Substitutions in a minibinder against a Robinsoniella stress-response A/B barrel protein

The starting design was an 82-residue minibinder with three helices, and it could not be placed with confidence on its target, a stress-response A/B barrel domain-containing protein from Robinsoniella. All structures and effects on binding described here were computed, and none was tested experimentally.

Target sequence: MVKHILFWALKPEKKQDAEEIVTELNRKFQNMQPQIKGLLKAEVGANYNGGEFDFALYTEFVDRVSEIAYQGHPEHVKIKEYIKAITVGKVCVDYEC

Starting binder sequence: SSRRYQNELREIAAMNADEAAAAKRTLRESGDGDERADARHQIRFAAEARRILAAGIRELEAGGDERVLDRTLRQTKRVLSR

Backbone model:
């Protein structure tokens, strides 16, 4: 199993919309998940502690192959471009368990 | 072992090729400008990933170890996640 975890900072003009953005991202990921082989779980959460990052994506994949194939999957690419348009930075941690 | 590592890279290469083919179909069939732009980027990145995967497979066939696998996977992910 692979965990793929990302945190993003929203663009300043988007920060007031964080709750709406997270709701929309969860909808996008739920619609996408059945189309992606080996994507076991996807959830997006707003950061309630404050700090540098405004929201997180938590995903689980069956293996490294599935996680890498997800990166290039057309439906994921659409979500990636949406996120890029509204964010200024991200960090990513991947690990096997 | 090296055979298992090679099989991992070959599986990713096959999935990458399938996704590139799907992106090329999108360019033929879609009239949506955003969809077409995304497909063009995906095709370009898939071509780069294909070259990285092929080089990693060759190094593993030549006696490379898990370090070749790990580097190849990291480079492939970096390209495809752009």
């Amino acid at each position: 199993m692979v965990k793929h975890i990302l945190f993003w900072a929203l663009k300043p003009e988007k920060k007031q919309d964080a709750e709406e953005i997270v709701t929309e991202l969860n909808r996008k990921f739920q619609n996408m998940q059945p189309q992606i082989k080996g994507l076991l779980k996807a959830e997006v959460g707003a950061n309630y502690n404050g700090g540098e990052f405004d929201f997180a994506l938590y995903t689980e994949f069956v293996d490294r192959v599935s996680e890498i194939a997800y990166q290039g999957h057309p439906e994921h690419v659409k979500i990636k471009e949406y996120i890029k348009a509204i964010t200024v930075g991200k960090v990513c941690v991947d690990y096997e368990c | 072992s090296s055979r298992r590592y090679q099989n991992e890279l070959r599986e990713i290469a096959a999935m990458n090729a399938d996704e590139a083919a799907a992106a090329k179909r999108t360019l033929r069939e879609s009239g949506d400008g955003d969809e077409r732009a995304d497909a063009r980027h995906q095709i370009r990145f898939a071509a780069e990933a294909r070259r990285i995967l092929a080089a990693g497979i060759r190094e593993l066939e030549a006696g490379g170890d898990e370090r070749v696998l790990d580097r190849t996977l990291r480079q492939t992910k970096r390209v495809l996640s752009r």

Each variant was made from and compared with the reference, the best design up to that point. All substitutions were in the binder.

The first variant, K77Y, replaced a lysine in helix 3 that had no assignable partners. Once it was made, the predicted interaction was strengthened, and the variant became the reference. The tyrosine lay against target H4, E67 and Q71 and hydrogen bonded to target D94. A broad ring with a polar tip probably gave the binder an anchor.

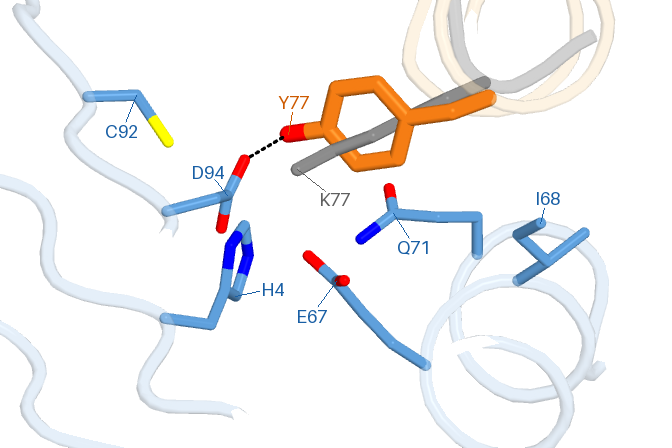
K77Y, with the old side chain in gray, the new one in orange, and target H4, E67, I68, Q71, C92 and D94 in blue. Throughout, dashed lines are the polar contacts of just the one model drawn; the text goes by what most predictions agree on, which may be fewer bonds.

Y77T exchanged that tyrosine, which touched target H4, E67, Q71 and D94, for threonine. Its effect was to lower predicted affinity, so tyrosine stayed. The binder again lacked a reliable placement, suggesting that a hydroxyl on a short side chain could not stand in for the ring.

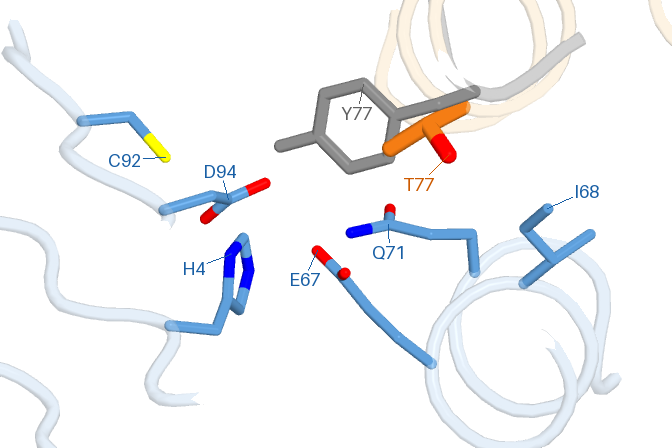
Y77T beside target H4, E67, I68, Q71, C92 and D94.

In helix 1, E11F replaced a glutamate resting on target V65. The substitution left modelled affinity about the same and was not kept. Phenylalanine met the same valine, its ring apparently finding nothing further to cover.

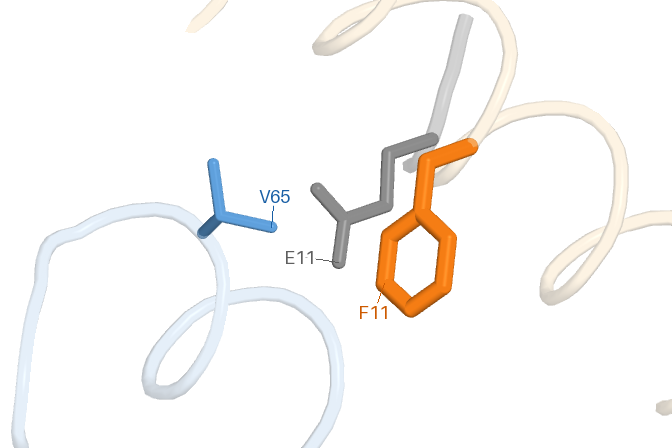
E11F beside target V65.

E19N altered a helix 1 glutamate that lay over target G72 and P74. With this change, the predicted interaction was greatly strengthened, and the variant became the reference. Asparagine kept those contacts and hydrogen bonded to the backbone of target A69. Elsewhere, binder E11 gained a salt bridge to target K37, binder T76 met target I68, and binder Q42 traded a hydrogen bond to the target G72 backbone for contact with target V77. Removing a charge from beside backbone carbonyls may have let the whole binder settle.

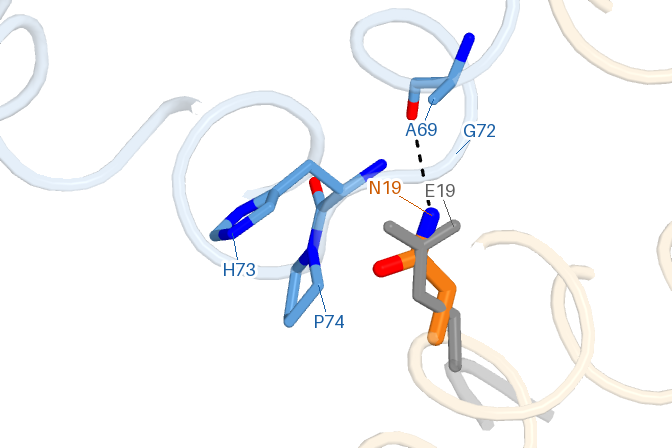
E19N beside target A69, G72, H73 and P74.

In helix 2, D38V replaced an aspartate that sat against target E81, also an acidic residue. It raised predicted affinity and was carried forward. Valine still touched target E81, so the likely benefit was relief of repulsion between negative charges.

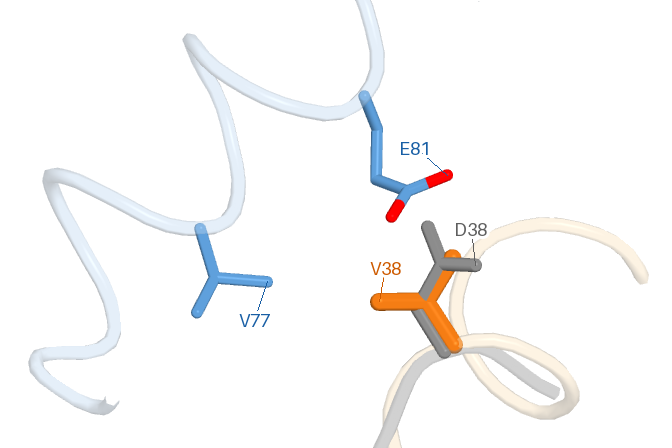
D38V beside target V77 and E81.

R82E reversed the charge of the binder's terminal side chain, at a residue that made a backbone hydrogen bond with target K80. The substitution severely compromised computed affinity, and arginine stayed. The backbone bond now went to target K84, and binder N19 lost its bond to target A69. A shift in the binder's seating was possible, but these contacts did not explain so large a loss.

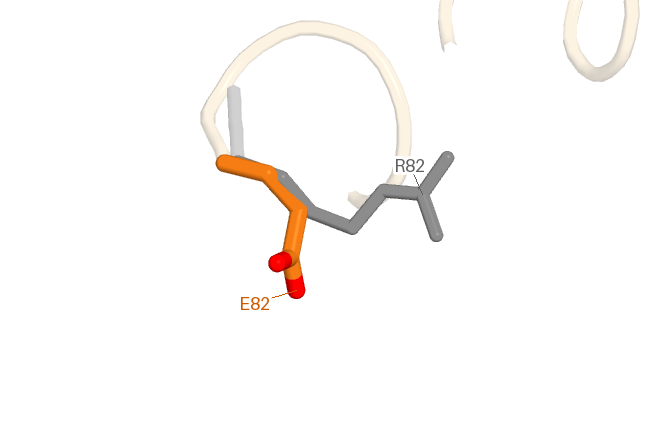
R82E, with no target residue near enough to be drawn.

A23H placed histidine at a helix 1 position where alanine had no consistent contact with the target. Once it was made, the modelled interaction was strengthened, giving a new reference. Histidine hydrogen bonded to the target G72 backbone and leaned on target P74 and V77. Binder N19 gave up a bond to that same backbone, while binder S81 gained a backbone hydrogen bond with target K80. The ring probably spanned a gap that alanine left open.

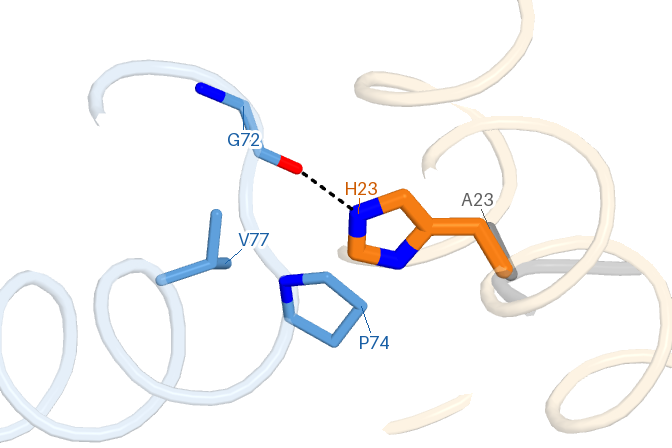
A23H beside target G72, P74 and V77.

N19S shortened the asparagine that bonded to the target A69 backbone and covered target G72, H73 and P74. Predicted affinity was essentially unchanged, and asparagine was retained. Serine only grazed the covered residues and lacked the bond, which suggested that the earlier gain here came mainly from removing glutamate.

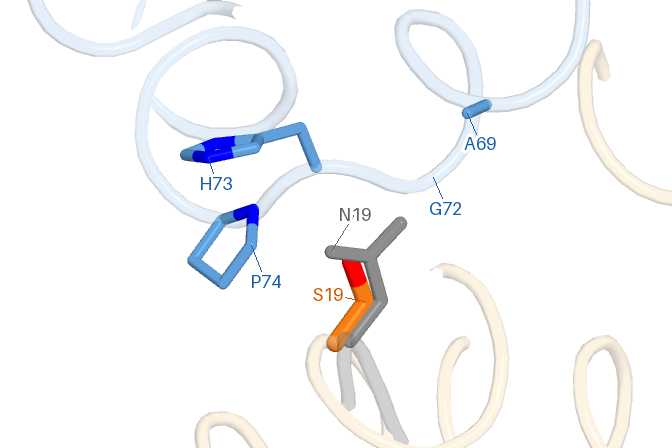
N19S beside target A69, G72, H73 and P74.

H23N replaced the histidine that engaged target G72, P74 and V77. The substitution compromised expected affinity and was set aside. Asparagine merely brushed target P74. Binder N19 recovered its bond to target G72, but binder S81 lost its bond with target K80. Polarity without the ring's reach and surface seemed insufficient.

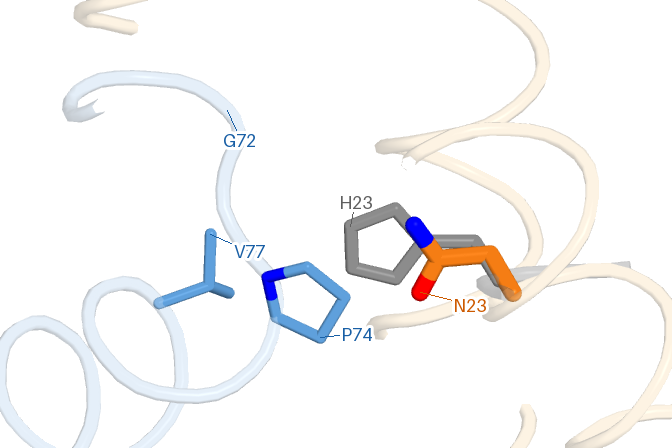
H23N beside target G72, P74 and V77.

In helix 3, R74W replaced an arginine in marginal contact with target R64. With tryptophan in place, the predicted interaction was preserved, and the reference stood. The new ring also only skimmed target R64, so the position was probably too peripheral for charge or bulk to matter much. Binder Y77 lost contact with target H4 at no evident cost.

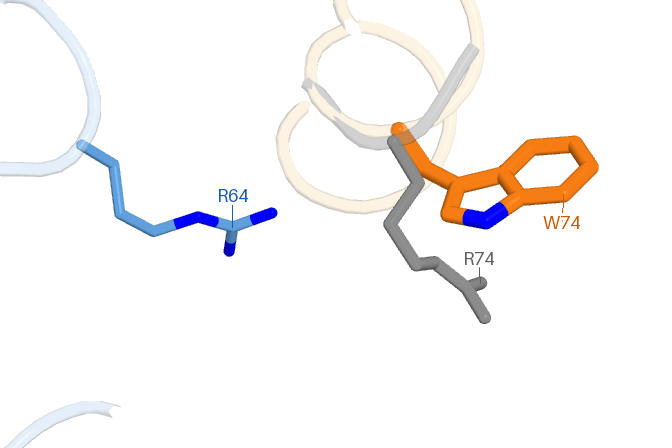
R74W beside target R64.

Y77T was then made in the current reference, where the tyrosine contacted target H4, E67, I68 and Q71 and bonded to target D94. It lowered modelled affinity and was not kept. Threonine scarcely reached target I68, and binder T76 and S81 lost their respective links to target I68 and K80. The tyrosine thus appeared to hold the neighbouring stretch of helix in place.

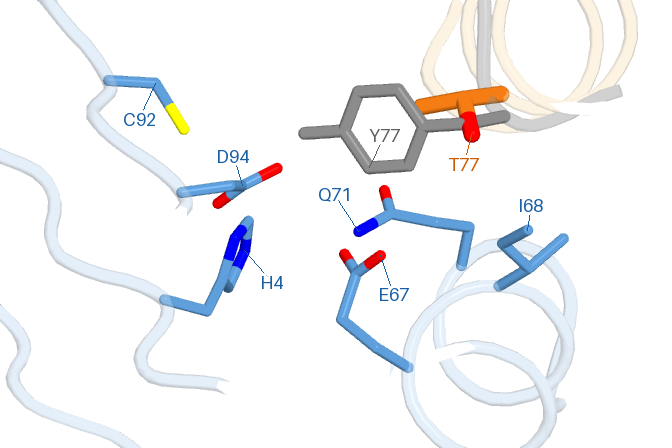
Y77T with target H4, E67, I68, Q71, C92 and D94.

L80Y enlarged a helix 3 leucine that lightly touched target I68, Q71, G72 and K80. The substitution sharply reduced predicted affinity, so leucine stayed. Tyrosine pressed on target Q71 and G72 and made a backbone hydrogen bond with target K80, while binder S81 lost its contacts with target Q71 and K80. The ring probably crowded a tight space and displaced its neighbour.

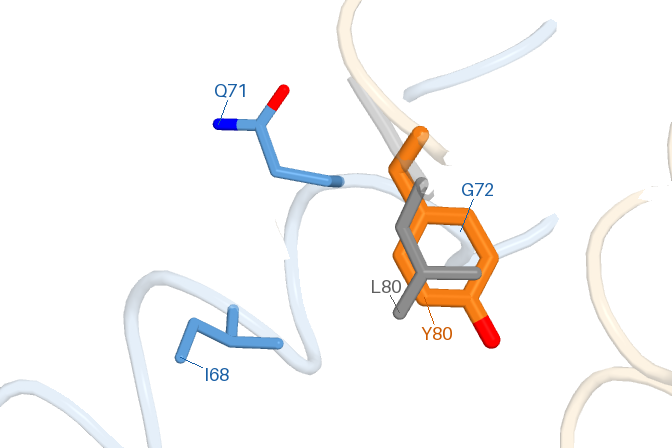
L80Y beside target I68, Q71 and G72.

D70E lengthened a helix 3 aspartate that formed a salt bridge with target R64. After the change, the computed interaction remained much as in the reference, which was retained. Glutamate made the same bridge, suggesting that the flexible arginine could accommodate either length. Binder Y77 again lost contact with target H4.

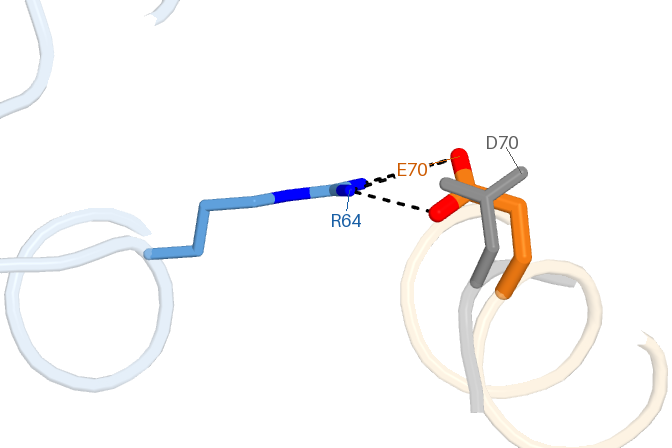
D70E beside target R64.

In helix 1, I12E replaced an isoleucine seated on target V65 and I68. It kept predicted affinity roughly level and was not adopted. Glutamate maintained those contacts and hydrogen bonded to the target A69 backbone. However, binder E8 left target V65 and binder E11 came near the like-charged target D63, so gains and losses may have cancelled.

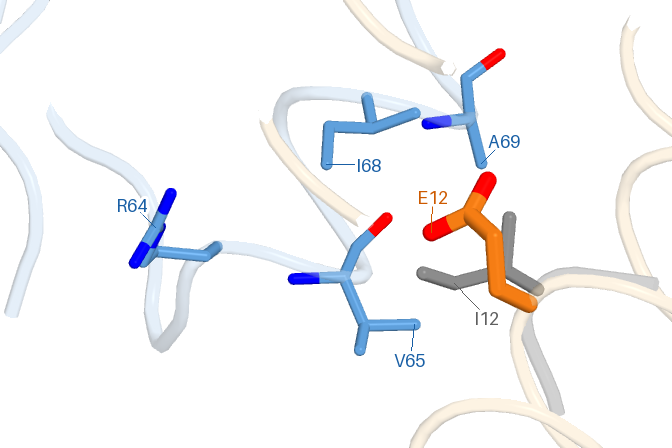
I12E beside target R64, V65, I68 and A69.

L73Y changed a helix 3 leucine that lay against target R64 and I68. The substitution had little effect on modelled affinity, and leucine was kept. Tyrosine reached target V65 as well as the former partners. There was apparently room for a ring, although leucine already supplied the useful contact.

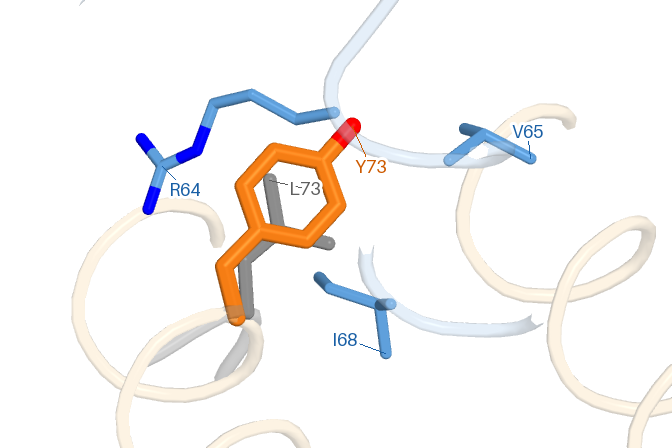
L73Y beside target R64, V65 and I68.

Y77N put an amide in place of the tyrosine that met target H4, E67, I68, Q71 and D94. Once it was made, the predicted interaction was undermined, and the reference stood. Asparagine contacted only target I68, which binder T76 no longer touched. Like threonine, it was presumably too short to cover the patch and reach target D94.

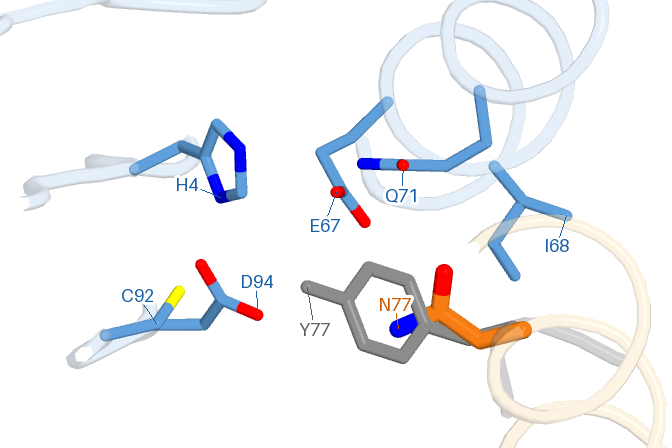
Y77N beside target H4, E67, I68, Q71, C92 and D94.

In helix 1, M15Y replaced a methionine lying across target V65 and A69. Expected affinity was about unchanged, and methionine remained. Tyrosine preserved those contacts and both touched and hydrogen bonded to target K37. A bond to a lysine that water can readily solvate may have brought little net benefit.

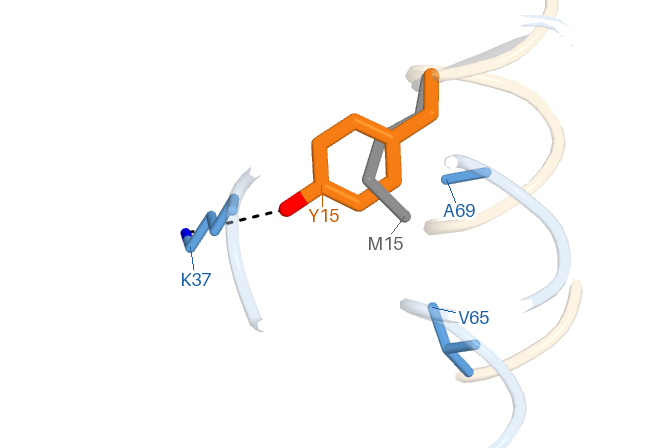
M15Y beside target K37, V65 and A69.

V38A trimmed the helix 2 valine that touched target E81. The substitution spared predicted affinity, and valine was retained. Alanine made the same contact, supporting the inference that the absence of negative charge mattered more here than size.

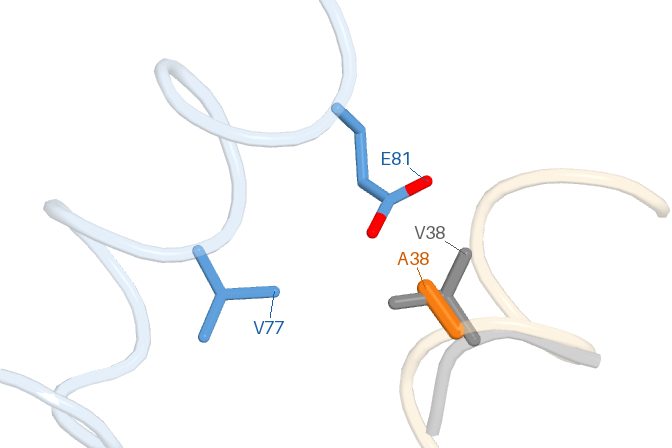
V38A beside target V77 and E81.

The best design therefore carried K77Y, E19N, D38V and A23H. It was predicted to bind far better than the starting design, and its interface was modelled with confidence.

Final binder sequence: SSRRYQNELREIAAMNADNAAAHKRTLRESGDGDERAVARHQIRFAAEARRILAAGIRELEAGGDERVLDRTLRQTYRVLSR

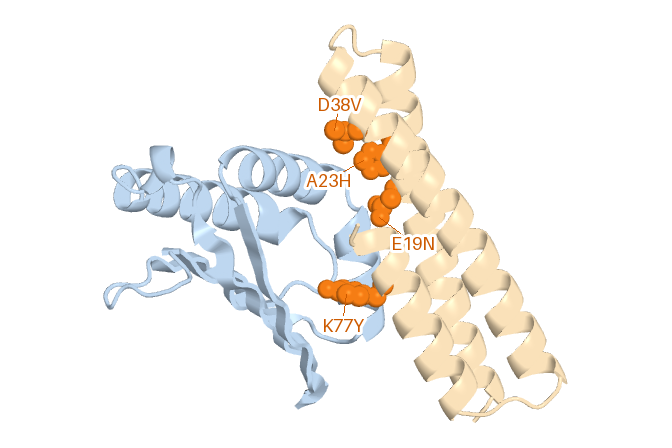
The whole final complex, with the target in pale blue, the binder in pale orange, and side chains that differ from the start as orange spheres.

Overall, the predictions favored a binder that covered the target's helical surface from R64 to K84, with rings at particular points. Binder position 77 was best served by tyrosine, which lay over target E67, I68 and Q71 and reached target D94; lysine, threonine and asparagine all fared worse. Binder position 23 favored histidine over alanine or asparagine, against target G72, P74 and V77. Small, uncharged side chains suited binder positions 19 (asparagine or serine) and 38 (valine or alanine).

Around these, binder I12, M15 and L73 covered the nonpolar patch of target V65, I68 and A69 and tolerated the replacements tried, while either acid at binder position 70 paired with target R64. The predictions argued against the acidic residues tried at binder positions 19, 38 and 82, and against a bulky ring at position 80. Added contacts did not by themselves improve predicted binding, and the favored substitutions appeared either to bring a ring onto an open surface or to remove a poorly placed charge.